Substitutions in an antibody Fv against a winged helix DNA-binding protein

The surface that this antibody Fv covers on its target, a winged helix DNA-binding protein from Cytophagales, is mostly helical. It includes an aromatic patch with a short adjoining loop, an acidic stretch and a helix bearing basic side chains. All structures and outcomes here are computed predictions, untested by experiment.

Target sequence: MITDKETELRGKISERMGKLSIFTINHVGHLMGKKANRELIRSGFKLQIEQLPILFTVYFSGTDLPSQQEIANLIQKDKSGIQRSIRTLERDGYLRIVADEIDRRKNLIQLTPAGKMVVEKIIEEAEKIDKQVTDQLSAEELHTFMTTLRKISSLLGE

Starting Fv: VH: EVQLVESGAEVKKPGSSVKVSCKASGYAFRFLDIHWVRQAPGQGLEWMGGILIRRDLAYYAQKFQGRVTITADESTSTAYMELSSLRSEDTAVYYCARFPIWIFINRGVWGQGTTVTVSS VL: QSALTQPASVSGSLGQSVTISCTGTSSDVVELDFVSWYQQHPGKAPNLMIYENKRASGVSNRFSGSKSGNTASLTISGLQAEDEADYYCSSEAEPLQYVFGGGTKLTVL

This is the structural model for those sequences.
């Protein structure tokens, strides 16, 4: 009886927590992070999931190399945390810190050949995962989902 | 330098087709959409369509559905826009563009524009 | 008719501020939180100034974007001669359907 009541209460709490948008978003993010981390381990890369946004930002910037500050602004993380992650990625051979020729106080971030190869492999695996999810959603569901995430990001940023 | 370089100006007769190229350099072409925007003389910007290159999935403004074809060739990092059944009102400058991606890139890149003149 | 409405022209004096509006035909049609602003000088390709109400990389802090209700706004402070140009707002009206406003000619007096 007491055990049955505790089970019922925990069920109601779990159901109620699942209806809160923030907890739902966090749970989905956790599940996606687990899947991505398994792919990193399977691929043998010396990377953590938290380092991927830095690598993607540099990769998609192409030859217009970003500064550490521009990366911090885009990712919405403090500069110190970004600097530490960049140093780790440089130590591990995935990127380089280069001085801007115009403003030598600026540090620009460039992928090494190894870093580029790693990012391209990770993107290929991410596309497979994304397709698995998006194939289950209508175009309207996907649009509404992405738009809502962008709104939440905008409200929480800065 | 990240660049989009378009093909040269064209003069066409009504009823014919035009195919404008847009060569990308300095970034990973496969992963970023290319959009096509035109501007008639003295007029505003008009979005025509775009392509999700990695999935070879083109999408079009309703106004141009059936007349415009957008394609891409990953081996040459080149996108194409073909507009058929040309009329005099299709006289315009045709731009290709890469729009920003809110998570990773806060920059837009535009081609220099291709002037297409349709005259009899 | 464009789903985004802009005034045809605005003017301002050197050193002053000007605001260019971009109004949706219906809030259900256009997502104003994701309005972009482009500057275009004669004979040139458009240049991104504001992306989703934030300044694009390398753009002066004299340019700012905002929204209120069904209207997005571009504000240019400390007007300079080179600010004289055409300005376009842009947004995603439907999934994978983009739209530009009709454009606003800014004259610097």
């Amino acid at each position: 009886m007491i055990t049955d009541k505790e089970t019922e209460l925990r069920g109601k709490i779990s159901e109620r927590m699942g209806k809160l948008s923030i907890f739902t978003i966090n749970h989905v993010g956790h599940l996606m992070g687990k899947k991505a981390n398994r792919e990193l381990i399977r691929s043998g890369f010396k990377l953590q999931i938290e380092q991927l946004p830095i690598l993607f930002t540099v990769y998609f910037s192409g030859t217009d190399l970003p500064s550490q500050q521009e990366i911090a602004n885009l990712i919405q993380k403090d500069k110190s945390g970004i600097q530490r992650s960049i140093r780790t990625l440089e130590r591990d051979g995935y990127l380089r810190i280069v001085a801007d020729e115009i403003d030598r106080r600026k540090n620009l971030i460039q992928l090494t050949p190894a870093g580029k190869m790693v990012v391209e492999k990770i993107i290929e695996e991410a596309e497979k995962i994304d397709k698995q999810v998006t194939d289950q959603l209508s175009a309207e569901e996907l649009h509404t989902f992405m738009t809502t995430l962008r709104k939440i990001s905008s409200l929480l940023g800065e | 330098e990240v660049q989009l370089v378009e093909s040269g100006a064209e003069v066409k007769k009504p009823g014919s087709s035009v195919k404008v190229s847009c060569k990308a350099s300095g970034y990973a072409f496969r992963f970023l959409d290319i959009h096509w925007v035109r501007q008639a003389p003295g007029q505003g910007l008009e979005w025509m369509g775009g392509i999700l290159i990695r999935r070879d999935l083109a999408y079009y403004a309703q106004k141009f559905q059936g007349r415009v074809t957008i394609t891409a060739d990953e081996s040459t990092s080149t996108a194409y826009m073909e507009l058929s059944s040309l009329r005099s009102e299709d006289t315009a400058v045709y731009y290709c563009a890469r729009f920003p991606i809110w998570i990773f890139i806060n920059r837009g890149v535009w081609g220099q524009g291709t002037t297409v003149t349709v005259s009899s | 008719q464009s789903a985004l409405t802009q005034p045809a022209s605005v003017s301002g004096s050197l050193g002053q501020s000007v605001t260019i509006s971009c109004t949706g035909t219906s809030s259900d049609v256009v997502e104003l939180d994701f309005v972009s602003w482009y500057q275009q000088h004669p004979g040139k390709a458009p240049n991104l100034m504001i992306y989703e109400n934030k300044r694009a990389s390398g753009v002066s802090n004299r340019f700012s974007g905002s929204k209120s209700g069904n209207t997005a706004s571009l504000t240019i402070s400390g007007l300079q001669a080179e600010d004289e140009a055409d300005y376009y707002c842009s947004s995603e009206a439907e999934p994978l359907q983009y739209v530009f406003g009709g454009g606003t000619k800014l004259t610097v007096l």

Binder residues carry the prefix H: or L: for the heavy or light chain, and target residues have no prefix. Numbering is sequential along each chain and follows no antibody scheme. Each variant is built on the running best, initially the starting Fv, and compared with it.

The first variant carries H:G26T in CDR-H1, where the glycine forms a backbone-to-backbone hydrogen bond with T63 in the target's loop. It is predicted to bind far worse. No reliable pose emerges, but a plausible reason is that branched threonine restricts a backbone that needs glycine's freedom to approach the loop.

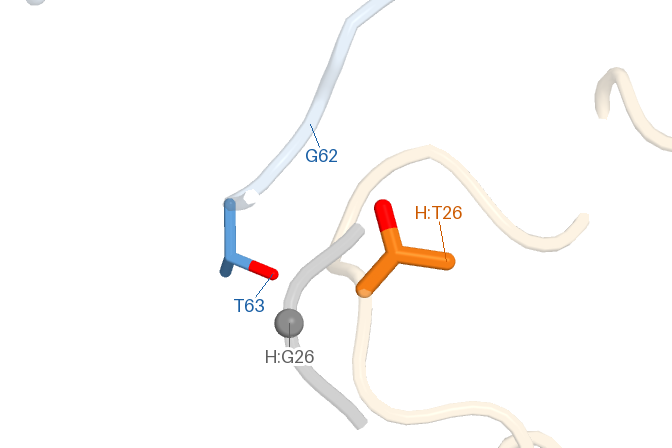
H:G26T beside G62 and T63, with the old residue in gray, the new side chain in orange and target residues in blue. The close-ups each come from a single predicted structure, whose polar contacts are dashed; only those that persist from model to model count as bonds in the text.

The next variant combines H:G26Y and H:Y27L with H:R55D in CDR-H2. The glycine bonds to T63, while H:Y27 only grazes F60 and G62, and H:R55 grazes T134. Compared with the running best, the set produces far looser predicted binding. The Fv cannot be placed with confidence. Losing the glycine may be enough to explain this, although the other substitutions could contribute.

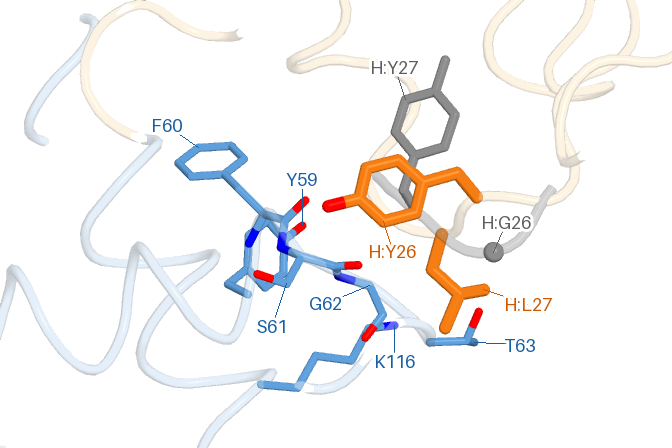
H:G26Y and H:Y27L, laid onto the earlier design's pose, near Y59, F60, G62 and T63.

H:R98G in CDR-H3 and L:D33N in CDR-L1 replace residues in marginal contact with F60 and K151, respectively. Grafting them onto the running best greatly loosens its modelled grip. There is no dependable pose, and such faint original contacts do not explain the loss. The arginine may support the shape of its loop, or the aspartate's charge may suit the basic helix.

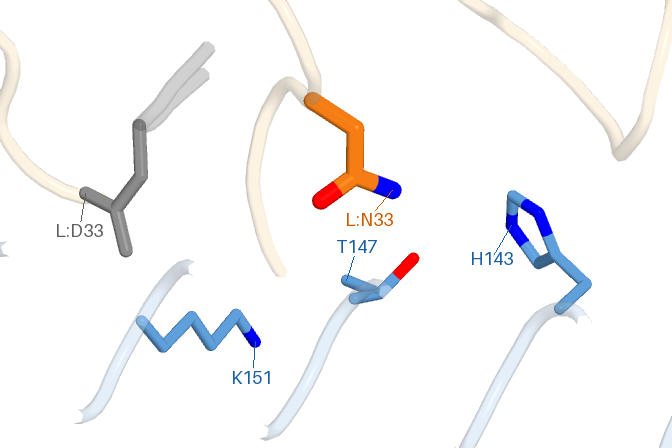
L:D33N, overlaid on the earlier design's pose, with H143, T147 and K151.

H:R30Y, H:R54Y and H:W102V span the three heavy-chain CDRs. Both arginines form salt bridges with E127, and the tryptophan lies against R150 and S153. The combination is predicted to destabilize the complex severely. Its binding geometry is unresolved. It removes two positive charges facing the acidic stretch and a broad packing surface, and either loss could be responsible.

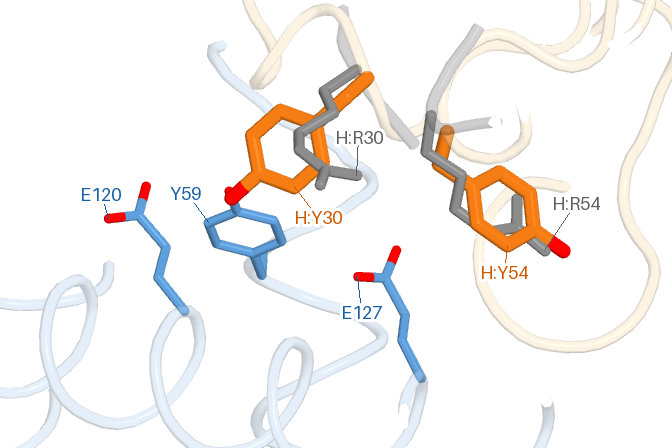
H:R54Y and H:R30Y, placed on the earlier design's pose, with Y59, E120 and E127.

L:F34L changes a CDR-L1 phenylalanine that rests on T147, R150 and K151. This substitution helps predicted binding and is carried forward. Leucine touches the same three residues, while L:D33 now packs against K151 and L:E52 gains a backbone hydrogen bond with S154. The bridge from H:R30 to E127 is lost. The smaller side chain probably lets its neighbours settle closer to the basic helix.

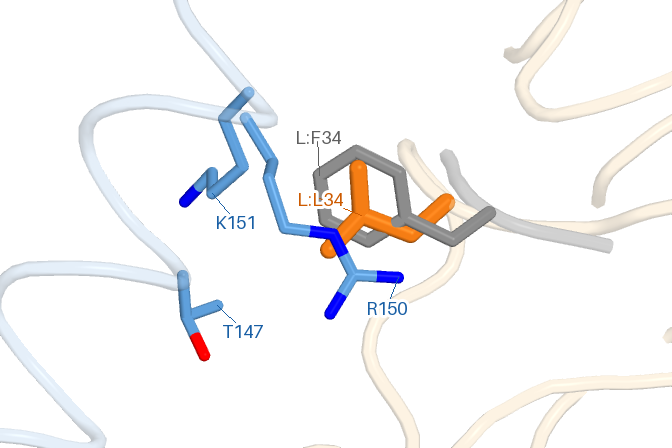
L:F34L with T147, R150 and K151.

H:F104Y is paired with L:E52H. The CDR-H3 phenylalanine packs against F56 and F60, and the CDR-L2 glutamate forms a salt bridge with R150 as well as its bond with S154. This variant is expected to bind worse. Tyrosine keeps both aromatic partners, but histidine merely leans on R150, and new heavy-chain salt bridges come with lost packing elsewhere. Losing the charge pair at R150 is a likely cost, though the added hydroxyl may also be unfavorable.

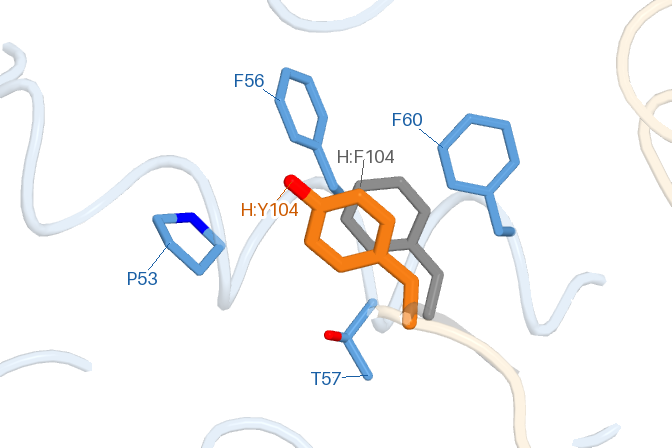
H:F104Y among P53, F56, T57 and F60.

Another variant joins H:Y27S to L:E31Q. The tyrosine brushes F60 and G62, while the CDR-L1 glutamate packs against K151 and pairs with its charge. Relative to the running best, the two produce much looser computed binding. No trustworthy pose is available. Glutamine cannot keep the salt bridge, and serine may leave CDR-H1 without the internal support of a ring.

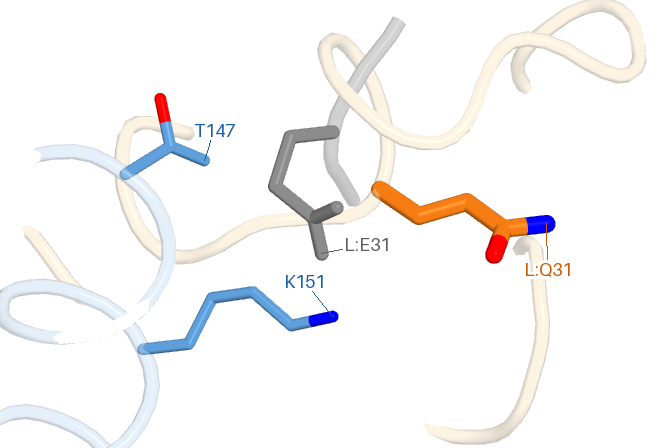
L:E31Q, laid onto the earlier design's pose, beside T147 and K151.

H:Y27F and L:E52Q remove the hydroxyl from the tyrosine bordering F60 and G62 and the charge from the glutamate that engages R150 and S154. Adding them to the running best sharply weakens its predicted hold. The placement of the Fv is again uncertain. Both replacements of L:E52 accompany losses, which suggests that R150 favors an acidic partner, but neither is tested alone.

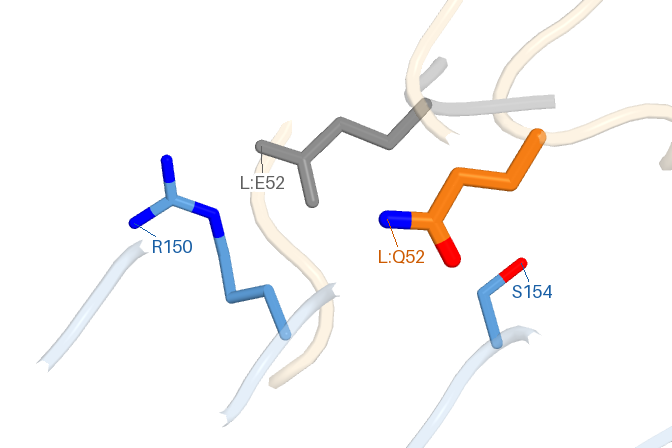
L:E52Q with R150 and S154.

L:L96Y and L:Y98I alter two CDR-L3 residues that have no steady contact with the target. The pair stabilizes the modelled complex, and both substitutions join L:F34L in the running best. L:Y96 now packs against H143, while L:I98 still makes no lasting contact. An aromatic ring reaching the histidine is the simplest explanation, although an indirect effect of L:I98 cannot be excluded.

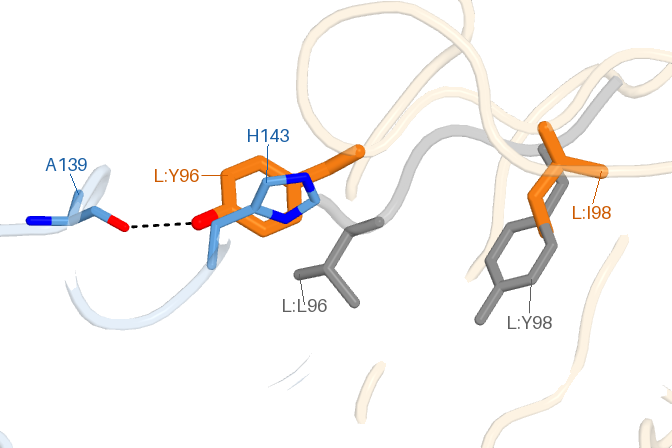
L:L96Y and L:Y98I with A139 and H143.

H:G26N and H:Y27A replace the glycine that hydrogen bonds to T63 and the tyrosine that skims G62. Together they hurt predicted binding badly. Asparagine only brushes G62 and T63, and alanine has faint contact with Y59 and E120. H:V2 also loses its hold on D64, and H:W102 its packing against R150. The heavy chain appears to lose its close fit to the target's loop, consistent with a need for glycine at H:26.

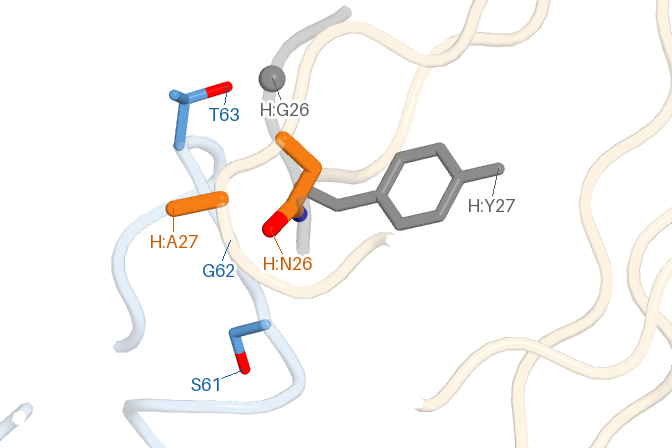
H:G26N and H:Y27A alongside S61, G62 and T63.

H:L32Y enlarges a CDR-H1 residue that just reaches F60. The variant is predicted to bind about the same, so the running best stays unchanged. Tyrosine forms a hydrogen bond to the backbone of F60, H:R30 and H:R55 gain salt bridges, and H:W102 meets M146, but H:I105 loses its packing against F60. The gains and the loss may offset each other.

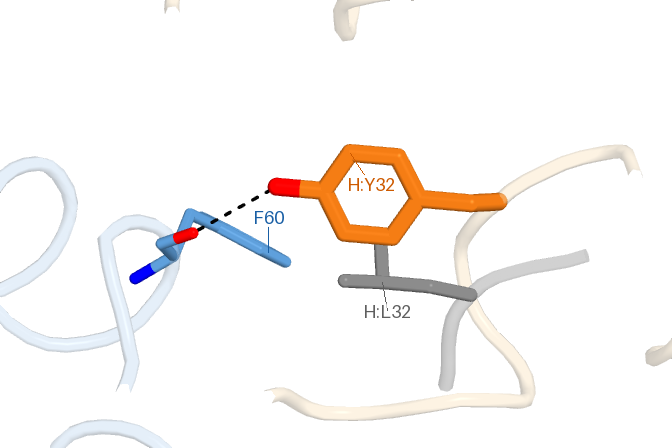
H:L32Y next to F60.

H:F31L, H:F99L and L:E31K are made together. H:F31 sits against Y59, F60 and I123, H:F99 in CDR-H3 has no steady target contact, and L:E31 touches T147 and bridges to K151. Against the running best, they give far looser predicted binding. H:L31 keeps the same partners and H:L99 stays out of steady contact, but L:K31 scarcely reaches K151, and CDR-H3 loses some packing on F56 and F60. Repulsion between the two lysines is a likely cause, though the smaller heavy-chain residues may share the blame.

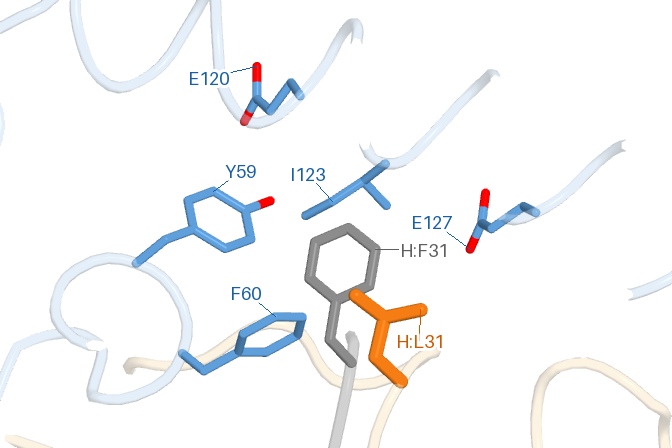
H:F31L with Y59, F60, I123 and E127.

H:L32Y is next combined with H:L52V in CDR-H2 and H:I101W in CDR-H3. H:L32 grazes F60, H:I101 packs against it, and H:L52 has no steady target contact. Grafting the three onto the running best improves its predicted grip, and all are kept. H:Y32 bonds to the F60 backbone, H:W101 packs against F60, and H:V52 gains no contact. Salt bridges form from H:R30 to E127 and from H:R54 to D130, while a few contacts lapse, including the bridge from H:R107 to D64. Since H:L32Y alone makes little difference, the gain seems to need at least one of its companions, perhaps the broad tryptophan ring covering F60.

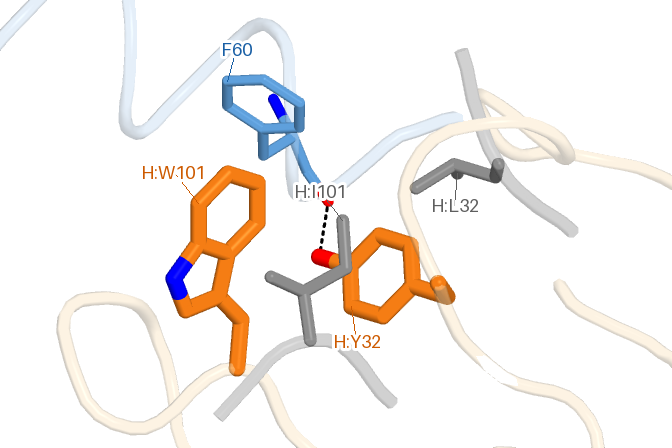
H:I101W and H:L32Y around F60.

H:F104W enlarges the ring that now lies against F56, T57 and F60. The substitution destabilizes the predicted complex. Tryptophan retains F56 and F60 but not T57. Nearby, H:I105 loses T57 and P66, and H:R107 loses its hydrogen bond to the D64 backbone. The site appears too confined to take the larger ring without displacing the adjoining part of CDR-H3.

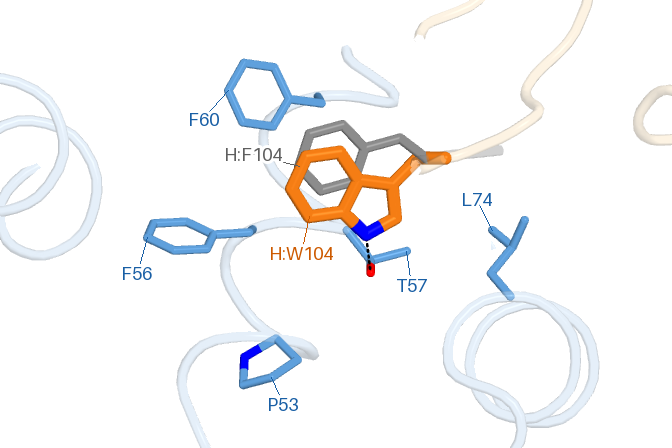
H:F104W among F56, T57, F60 and L74.

H:Y32R and H:F104D put charges in place of the tyrosine bonded to the F60 backbone and the phenylalanine resting on F56, T57 and F60. The pair hurts computed binding. The pose shifts, leaving arginine in slight contact with F60 and aspartate against F60 and S61, while H:R54 exchanges E127 for D135. Charged groups probably suit this aromatic patch poorly because they are costly to remove from water.

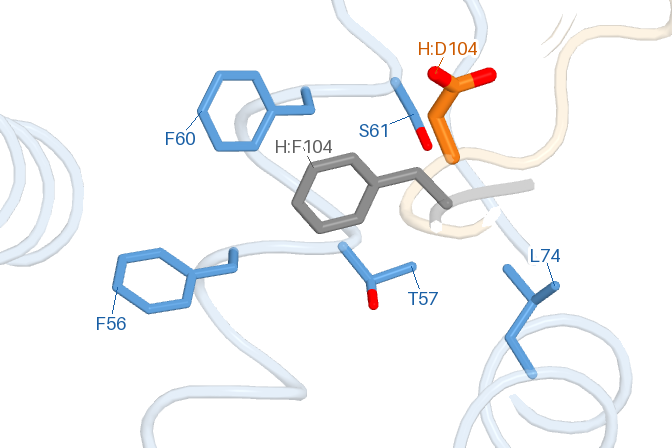
H:F104D with F56, T57, F60 and S61.

The best design overall carries H:L32Y, H:L52V, H:I101W, L:F34L, L:L96Y and L:Y98I. It is predicted to bind far better than the starting Fv, and its interface is modelled with confidence.

Final Fv: VH: EVQLVESGAEVKKPGSSVKVSCKASGYAFRFYDIHWVRQAPGQGLEWMGGIVIRRDLAYYAQKFQGRVTITADESTSTAYMELSSLRSEDTAVYYCARFPWWIFINRGVWGQGTTVTVSS VL: QSALTQPASVSGSLGQSVTISCTGTSSDVVELDLVSWYQQHPGKAPNLMIYENKRASGVSNRFSGSKSGNTASLTISGLQAEDEADYYCSSEAEPYQIVFGGGTKLTVL

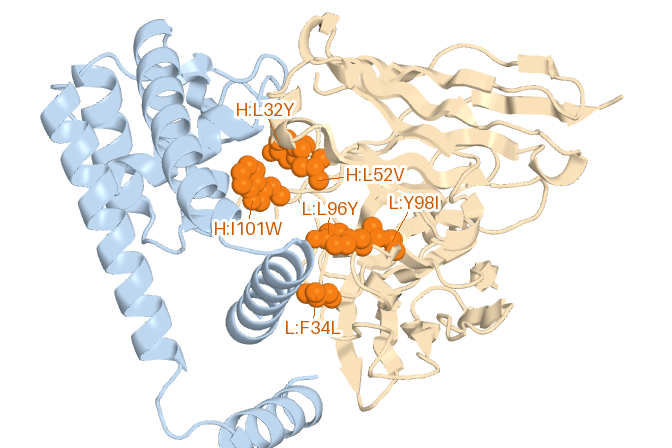
The whole final complex, with the target in pale blue, the binder in pale orange and side chains that differ from the start as orange spheres.

The predictions favor a binder that matches each part of this surface. At the loop around T63 and D64, they favor backbone hydrogen bonds from the heavy-chain N terminus and a glycine at H:26. Around F56 and F60, they favor aromatic packing, with phenylalanine at H:104 and, in the best design, H:F31, H:Y32 and H:W101. Arginines at H:30, H:54 and H:55 meet the acidic E127 and D130. Along the basic helix, the preferred arrangement has glutamates at L:31 and L:52 facing K151 and R150, leucine in preference to phenylalanine at L:34, H:W102 against R150 and S153, and L:Y96 against H143.

The clearest things to avoid, each supported by a single substitution, are replacing H:G26 and enlarging H:F104 to tryptophan. Combined substitutions also argue, less directly, against neutralizing or reversing the paired charges, placing charge on the aromatic patch, and changing H:Y27 or H:R98, which may shape the binding loops despite hardly touching the target.